The target is a toxin from an unclassified member of the Opitutaceae.

Target sequence, possibly a single domain: MSRYHLTPVALADATSIQDYIAQDSPGAAVRWLDALEQLLSRLAENPQMGRPREELRPRLRSIPLGRYVVFYRESKRGVEIIRVLHSARDIQTLFSRS

Starting antibody Fv (chains H: and L:, each numbered sequentially; target residues carry no prefix): VH: EVQLVESGGGLVQPGKSLKLSCEASGFDLDWPATHWVRQAPGRGLESVAYIGTLGDKKKYADAVKGRFTVSRDNAKNLLFLQMNILKSEDTAMYYCARRIRGKYYWGQGTMVTVSS VL: DIQMTQSPSSLPASLGDRVTINCQASQDVSDIVNWYQQKPGKAPKLLIYYITSLQDGVPSRFSGSGSGRDSSFTISSLESEDIGSYYCQQFGLSPLTFGPGTKLEIK

Predicted complex (target, then binder):
Amino acid sequence: MSRYHLTPVALADATSIQDYIAQDSPGAAVRWLDALEQLLSRLAENPQMGRPREELRPRLRSIPLGRYVVFYRESKRGVEIIRVLHSARDIQTLFSRS
Amino acid sequence: EVQLVESGGGLVQPGKSLKLSCEASGFDLDWPATHWVRQAPGRGLESVAYIGTLGDKKKYADAVKGRFTVSRDNAKNLLFLQMNILKSEDTAMYYCARRIRGKYYWGQGTMVTVSS
Amino acid sequence: DIQMTQSPSSLPASLGDRVTINCQASQDVSDIVNWYQQKPGKAPKLLIYYITSLQDGVPSRFSGSGSGRDSSFTISSLESEDIGSYYCQQFGLSPLTFGPGTKLEIK
């Protein structure tokens, strides 16, 4: 069975985004989480869906979700979610620290 | 598909403890927001405990605060409810519930009876 | 926390009747309300999610509507299998909150 796993940092990312959206609309936050879960399930079944991001880290891929971008790598059982970040953030700087 | 199975219920005397478990299967995720809900015989549904994404957002019903503790093991897809200092008022069917894309999935429940 | 109220608490009705159950939240719950049917001795069964969306396998005689703090659940033509208790429920990032329930009985 294909699965997805969020790293602790990715889980914190998703939680922060959820909380940010909920400040204006709890309903919108819930819908955003649902959309994220659906996307991650699809990625687990088809890890090659996202575009390669080798310039950031080896074997890293990304796929958009509205204003956010999901960064992930293929794993033995499906995918590992590395980060979930707002698309306006300085992605190069964020990944260069790791 | 999605299945939740509660276990650990039984008949216990007042003041004793029980630990309930909820095993999830048919999921492809470790998404952590999960609930314990109970229903006393002939009564409505009551939320008992909630645990959030990082395990640091725990909330409890006033009636169980200080006596019950919710915890989880994401790697094994297990949710737990440690119930201490049980009272006759805690007699109920205990369900775990999990939200996936707006829908809540429920187990079949495990019965806890607190009686002398 | 959001408080939910629900009316009526008991609803005797005849086969074929149109029945409506109302639910009100203490805050605006927009599109985060579900409706459940519960038969004695069984777990709650989801009927309506996100106020208006019909769960797969649920008959089209069931429907939901609402906005703001108010939501309602309707059975367009009551059937004998619809006996049971009905609950509205909000969901979100906090604990679940349920209405107190409506016991639907066939006269």

All structures and binding effects described here are computed predictions, and none is an experimental finding.

Following H:Pro32→Ala/H:Thr53→Phe/H:Arg101→Ala, the complex is predicted to be about as stable as that of the starting design, which remains the running best. In CDR-H2, H:Phe53 keeps the threonine's contact with Leu11 and also reaches Leu33. In CDR-H3, H:Ala101 stays against Gln38 but trades the arginine's contact with Asp34 for a backbone hydrogen bond to Glu37. In CDR-H1, neither residue at position 32 engages the target steadily, and H:Leu29 leaves Tyr4. Gains and losses may cancel.

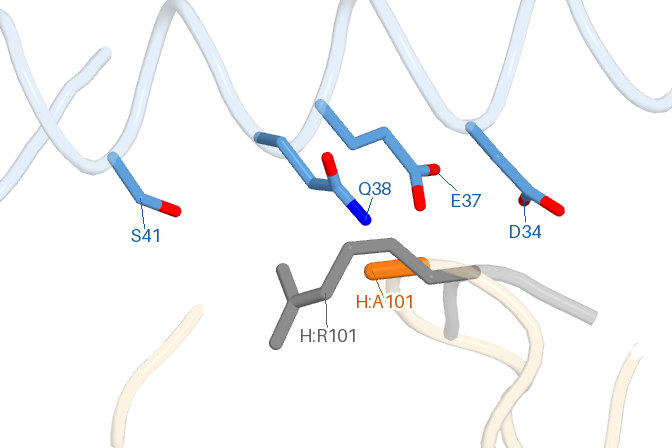
H:Arg101→Ala, with the old side chain gray, the new one orange, and target residues Asp34, Glu37, Gln38 and Ser41 blue. Each close-up shows one of several predicted models, with close polar atoms joined by dashes; the description keeps to bonds found in a majority of the models.

The modelled affinity of the H:Trp31→Tyr/L:Ile32→Gln/L:Leu93→Tyr candidate appears lower than that of the running best. Originally, H:Trp31 of CDR-H1 lies among Leu6, Leu33 and Leu36 and hydrogen-bonds to Glu37, L:Ile32 of CDR-L1 covers Gly27 and Val30, and L:Leu93 of CDR-L3 meets Gln18. The candidate cannot be placed reliably on the target. Disrupted nonpolar packing is a plausible cause, but no single substitution can be blamed.

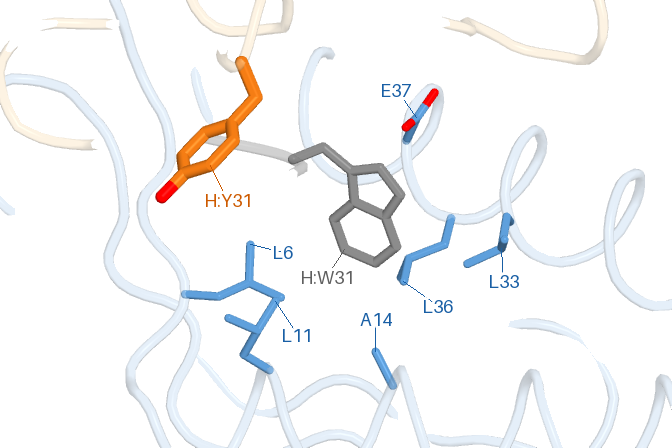
H:Trp31→Tyr laid onto the earlier design's pose, with Leu6, Leu11, Ala14, Leu33, Leu36 and Glu37.

Built from the running best, the H:Leu29→Phe/H:Asp30→Asn/H:Ile100→His candidate is predicted to be neither appreciably stronger nor weaker as a binder. In CDR-H1, phenylalanine rests on Tyr4 as leucine does, while asparagine gives up the aspartate's hydrogen bond to His5. Position 100 of CDR-H3 only grazes Glu37 in either form. New contacts from H:Arg101 to Ser41 and L:Leu93 to Ala22 bring no net advantage, and the substitutions are dropped.

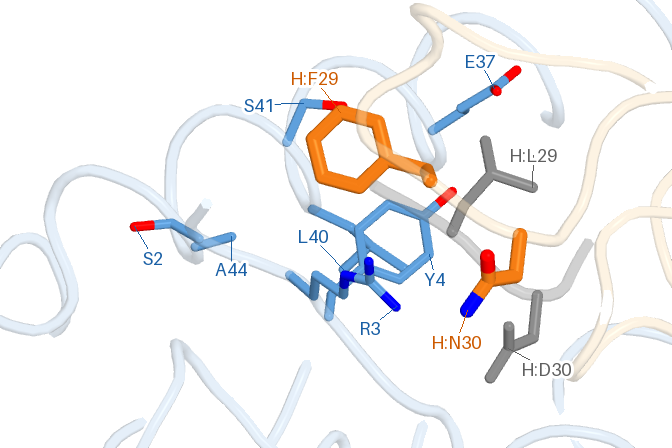
H:Leu29→Phe/H:Asp30→Asn, with target residues including Arg3, Tyr4, Glu37 and Ser41.

H:Trp31→His/H:Pro32→Ile/H:Leu54→Val is expected to disfavor complex formation and is not kept. The proline has no steady partner and H:Leu54 of CDR-H2 touches Leu11, whereas the tryptophan spans a cluster of leucines. No dependable binding geometry emerges for the candidate. Histidine, smaller and more polar than tryptophan, is the natural suspect, although its effect is not isolated.

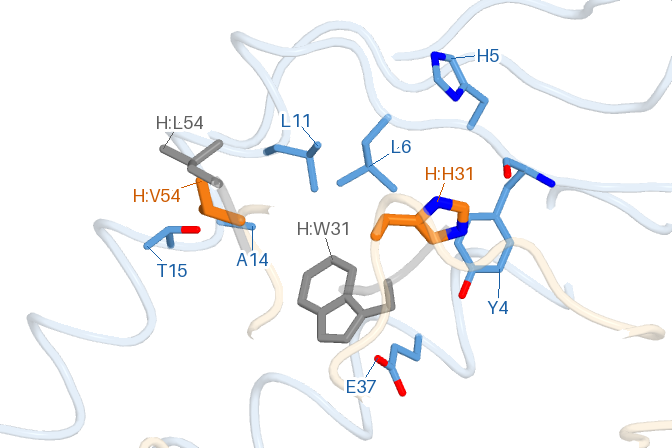
H:Trp31→His/H:Leu54→Val, with target residues including Leu6, Leu11, Ala14 and Glu37.

In the H:Phe27→Tyr candidate, predicted recognition of the target is about equal to that of the running best. Neither ring at this CDR-H1 position makes lasting contact, so the added hydroxyl has no evident target partner. H:Arg101 gains a hydrogen bond to Ser41, again without apparent benefit, and phenylalanine stays.

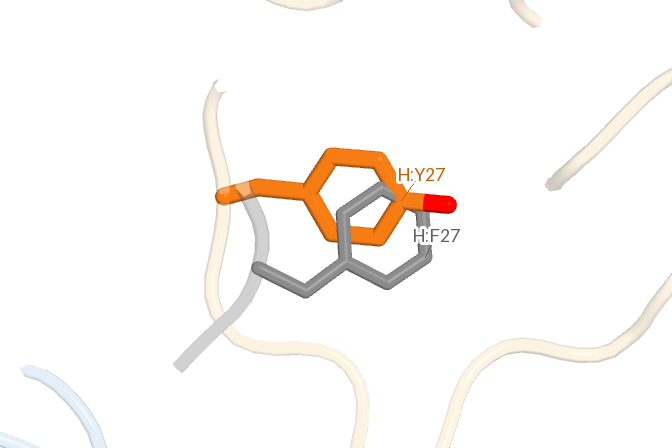
H:Phe27→Tyr, with no target residue near enough to be drawn.

Once H:Leu54→Ala is in the sequence, computed affinity is essentially unchanged. Alanine still reaches Leu11 from CDR-H2, which suggests that the leucine's branched end contributes little. Elsewhere, H:Pro32 settles against Glu37 and H:Leu29 loses Tyr4. The running best stands.

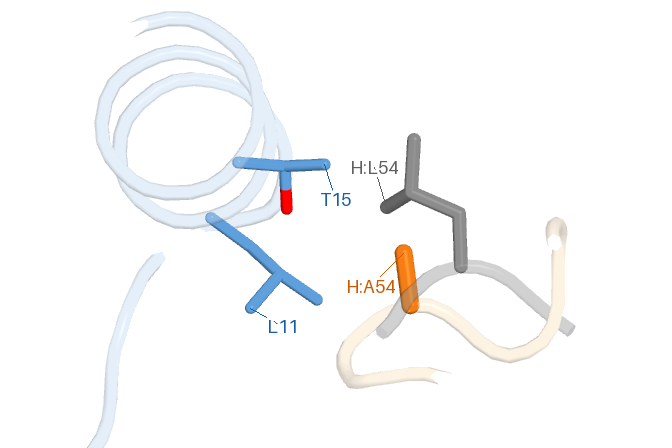
H:Leu54→Ala beside Leu11 and Thr15.

Following L:Asp31→Trp, the modelled complex is less stable. The aspartate, in CDR-L1, forms a salt bridge with the target's Arg31, and with tryptophan there the antibody finds no well-defined position. The lost charge pairing, the added bulk or both may be responsible. Aspartate is retained.

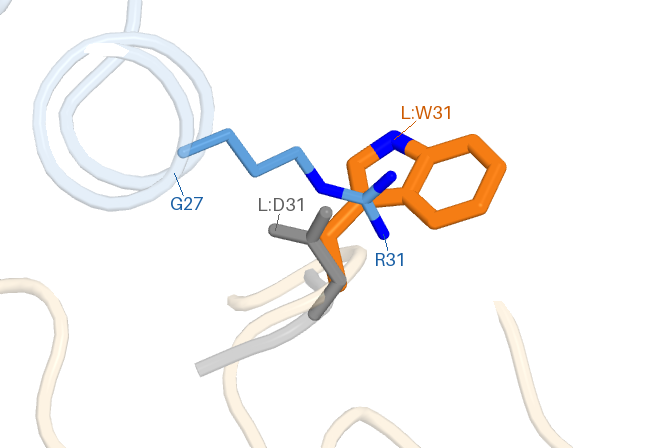
L:Asp31→Trp beside the target's Gly27 and Arg31.

The H:Ile100→Thr candidate seems to have much the same predicted affinity as the running best, and is not carried forward. Both side chains merely brush Glu37. Together with the earlier histidine, this suggests a peripheral CDR-H3 position that tolerates changes in polarity.

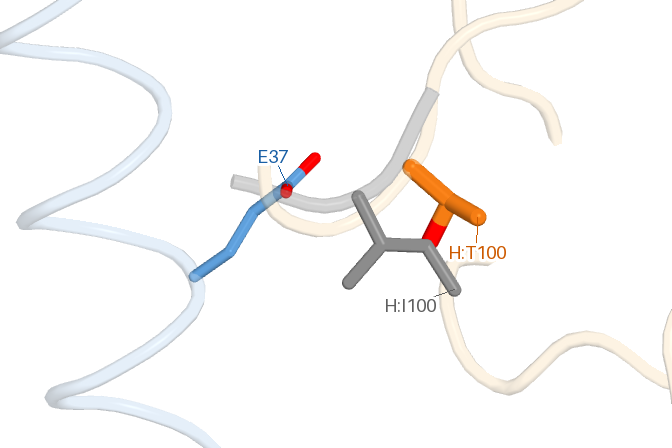
H:Ile100→Thr beside Glu37.

The H:Arg101→Ala candidate is built from the running best. Toward the target it is predicted to be the stronger binder, and it becomes the new running best. Arginine lies against Asp34 and Gln38; alanine keeps Gln38 and hydrogen-bonds to Glu37 through its backbone. H:Pro32 also gains Leu33, while H:Leu29 loses Tyr4. A short side chain may let CDR-H3 seat better against the helix. The same substitution brings no gain in the first candidate, so its companions there probably offset it.

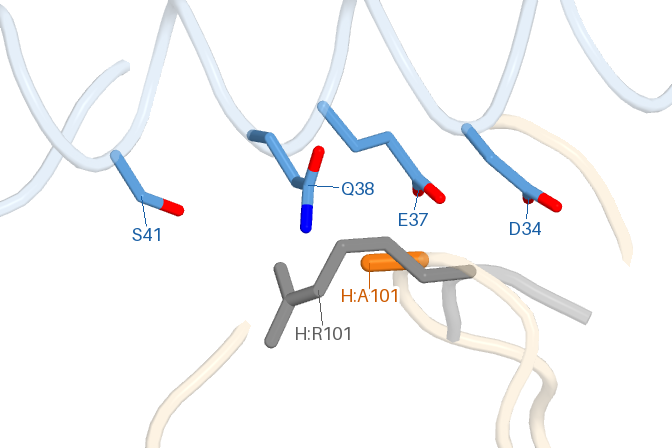
H:Arg101→Ala with Asp34, Glu37, Gln38 and Ser41.

L:Ile32→Leu is expected to leave complex formation largely unaffected. In the running best this CDR-L1 isoleucine touches Val30; leucine touches Gly27 as well, and H:Trp31 regains its hydrogen bond to Glu37. Either isomer appears to suit this small nonpolar surface, and the running best is unchanged.

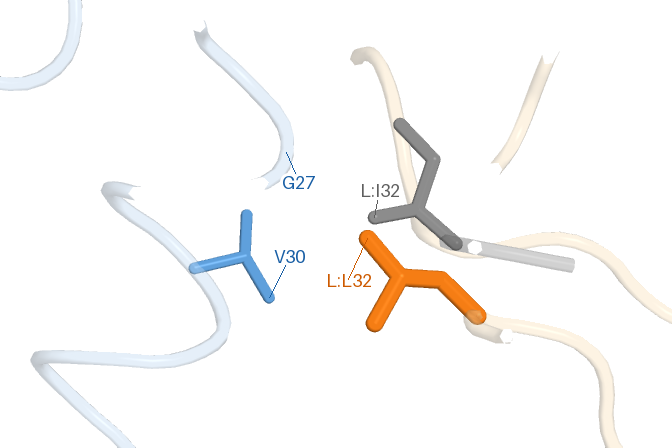
L:Ile32→Leu beside Gly27 and Val30.

In the H:Arg99→Ala candidate, computed recognition of the target is far poorer than in the running best. The CDR-H3 arginine forms a salt bridge with Asp34, which a methyl group cannot replace, and no reliable bound arrangement remains. This charge pair appears to be an anchor, and the arginine stays. Two arginines in the same loop can thus have very different value: H:Arg101 also lies against Asp34 in the starting design, but without forming a salt bridge.

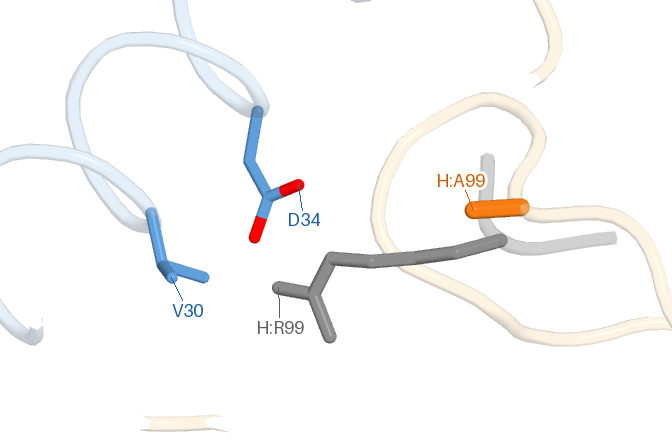
H:Arg99→Ala laid onto the earlier design's pose, with Val30 and Asp34.

Once H:Phe27→Gly is in the sequence, affinity is predicted to be lower, and the substitution is discarded. The phenylalanine only skims Arg3 and the candidate's placement is uncertain, so contacts do not explain the loss. Since tyrosine is tolerated here, an aromatic ring may support the shape of CDR-H1, which flexible glycine would loosen.

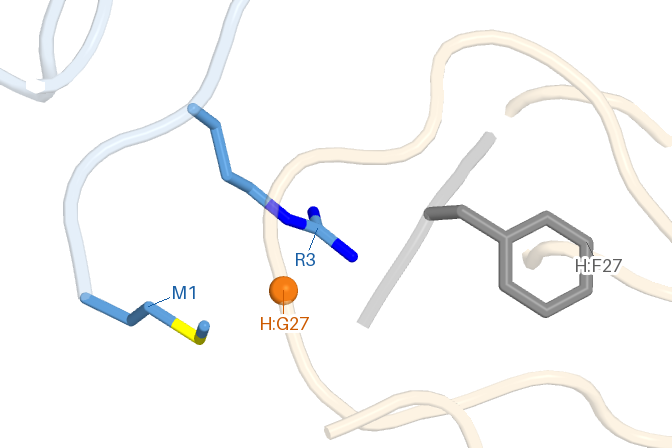
H:Phe27→Gly laid onto the earlier design's pose, with Met1 and Arg3.

Following L:Gly92→Leu, the complex is computed to be more stable. Glycine in CDR-L3 scarcely reaches Pro26 and Val30, whereas leucine sits against the Pro26 ring. The gain probably comes from covering nonpolar surface that a residue without a side chain leaves open. The substitution joins H:Arg101→Ala in the running best.

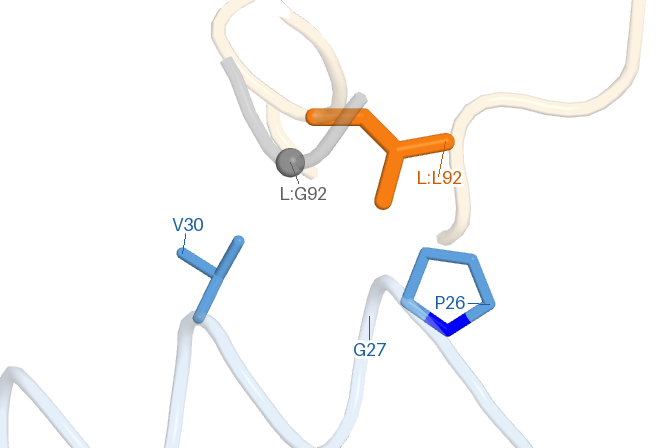
L:Gly92→Leu with Pro26, Gly27 and Val30.

The H:Trp31→Tyr candidate appears to have lower modelled affinity than the running best. Tryptophan now contacts Leu6, Leu11, Ala14, Leu33, Leu36 and Glu37, bridging strand and helical surfaces. Tyrosine keeps only Leu11. H:Pro32 also loses Leu33, and a new contact between H:Leu54 and Thr15 does not compensate. Aromatic character alone seems insufficient where the broader indole fits, and tryptophan is kept.

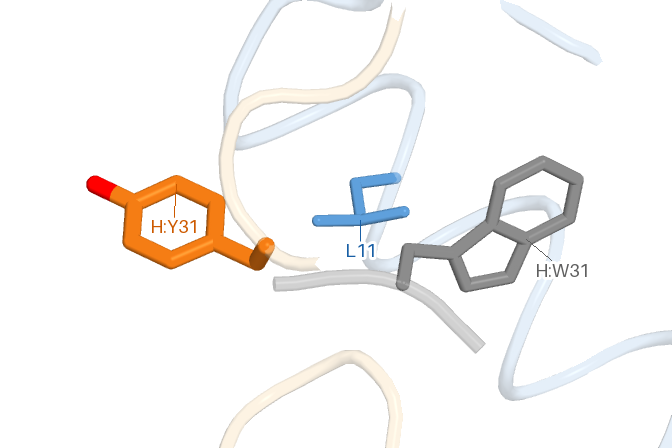
H:Trp31→Tyr beside Leu11, with the old binder laid onto the new pose.

Made from the running best, the H:Leu54→Gly/L:Ile32→Leu/L:Thr52→Asp candidate is predicted to be the stronger binder, and all three substitutions are carried forward. H:Gly54 nearly lets go of Leu11, L:Leu32 keeps Val30 but not Gly27, and position 52 of CDR-L2 has no steady target contact before or after. Elsewhere, H:Trp31 gains a hydrogen bond to Tyr4 and H:Arg99 packs against Asp34, while H:Pro32 loses Leu33 and H:Ala101 loses its backbone bond to Glu37. The local contacts do not explain the gain. A small resettling of the interface may, but no one substitution can be credited.

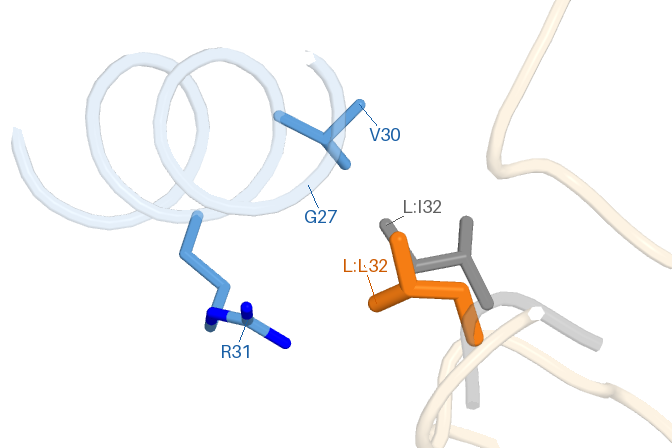
L:Ile32→Leu with Gly27, Val30 and Arg31.

H:Trp31→Tyr, made in this new background, is expected to disfavor complex formation strongly. Tyrosine again holds only Leu11, forfeiting the rest of the hydrophobic patch and the hydrogen bonds to Tyr4 and Glu37. H:Arg98 loses its salt bridge to Glu37, and H:Arg99 its close packing with Asp34. H:Asp28 shifts from His5 to Tyr4 and Ser41, and H:Leu29 meets Tyr4. The larger penalty suggests that more of the interface now depends on the tryptophan, which stays.

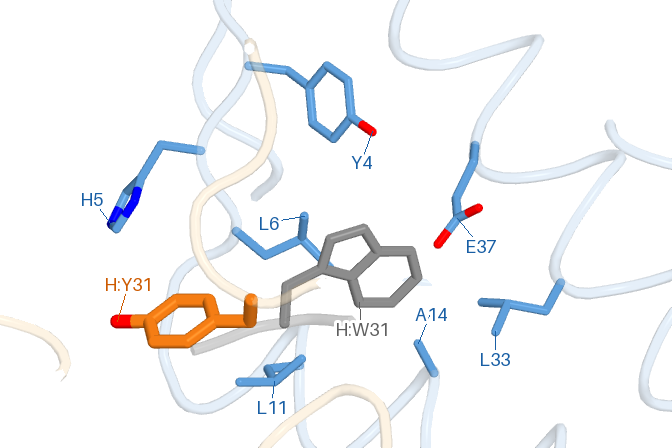
H:Trp31→Tyr with target residues including Tyr4, Leu6, Leu11, Leu33 and Glu37.

In the L:Phe91→Ser candidate, predicted recognition is poorer than in the running best. The CDR-L3 phenylalanine covers Val30, which the small, polar serine hardly reaches. The H:Trp31 hydrogen bond to Tyr4, the H:Arg98 salt bridge and the packing of H:Arg99 against Asp34 also disappear, although H:Ala101 recovers its backbone bond to Glu37. The ring may both bury Val30 and help position the heavy chain, and it is retained.

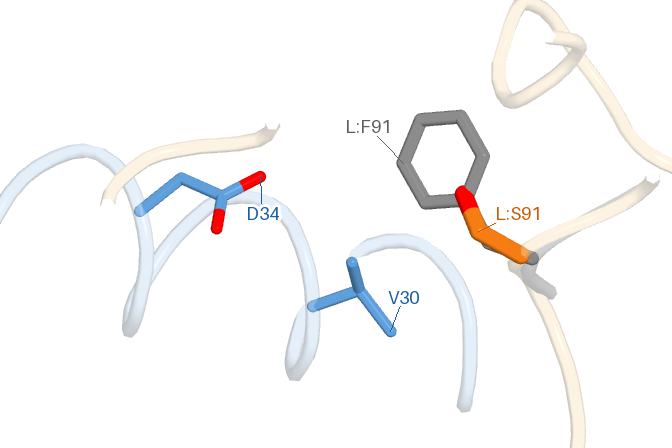
L:Phe91→Ser with Val30 and Asp34.

The best design overall carries H:Leu54→Gly/H:Arg101→Ala/L:Ile32→Leu/L:Thr52→Asp/L:Gly92→Leu. It is predicted to bind far better than the starting design, through a confidently modelled interface.

Final sequence: VH: EVQLVESGGGLVQPGKSLKLSCEASGFDLDWPATHWVRQAPGRGLESVAYIGTGGDKKKYADAVKGRFTVSRDNAKNLLFLQMNILKSEDTAMYYCARRIAGKYYWGQGTMVTVSS VL: DIQMTQSPSSLPASLGDRVTINCQASQDVSDLVNWYQQKPGKAPKLLIYYIDSLQDGVPSRFSGSGSGRDSSFTISSLESEDIGSYYCQQFLLSPLTFGPGTKLEIK

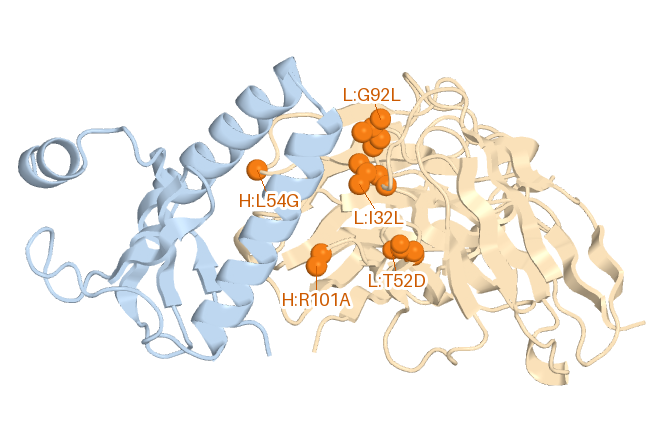
The whole final complex, with the target pale blue, the binder pale orange, and side chains that differ from the start as orange spheres.

Against this target, the predictions favor a large hydrophobic anchor supported by complementary charges. The anchor is H:Trp31, which covers Leu6, Leu11, Ala14, Leu33 and Leu36 and hydrogen-bonds to Tyr4 and Glu37. Among the charges, the evidence is best for H:Arg99 opposite Asp34, followed by L:Asp31 opposite Arg31. Further polar contacts appear in the model but are untested by substitution: salt bridges from H:Lys57 to Asp19 and H:Arg98 to Glu37, and hydrogen bonds from H:Asp28 to His5, L:Ser30 to Arg31, and both L:Tyr50 and the H:Gly102 backbone to Asp34.

The predictions also favor nonpolar cover from the light chain, with L:Phe91 and a leucine or isoleucine at L:32 over Val30, and L:Leu92 alongside L:Leu93 over Pro26. Alanine is preferred to arginine at H:101 beside Gln38, a small residue suffices at H:54, and H:100 is permissive. They argue against a smaller ring in place of H:Trp31, against removing the charged partners of Asp34 and Arg31, and against stripping the aromatic ring from L:Phe91 or from H:Phe27, even though the latter hardly meets the target.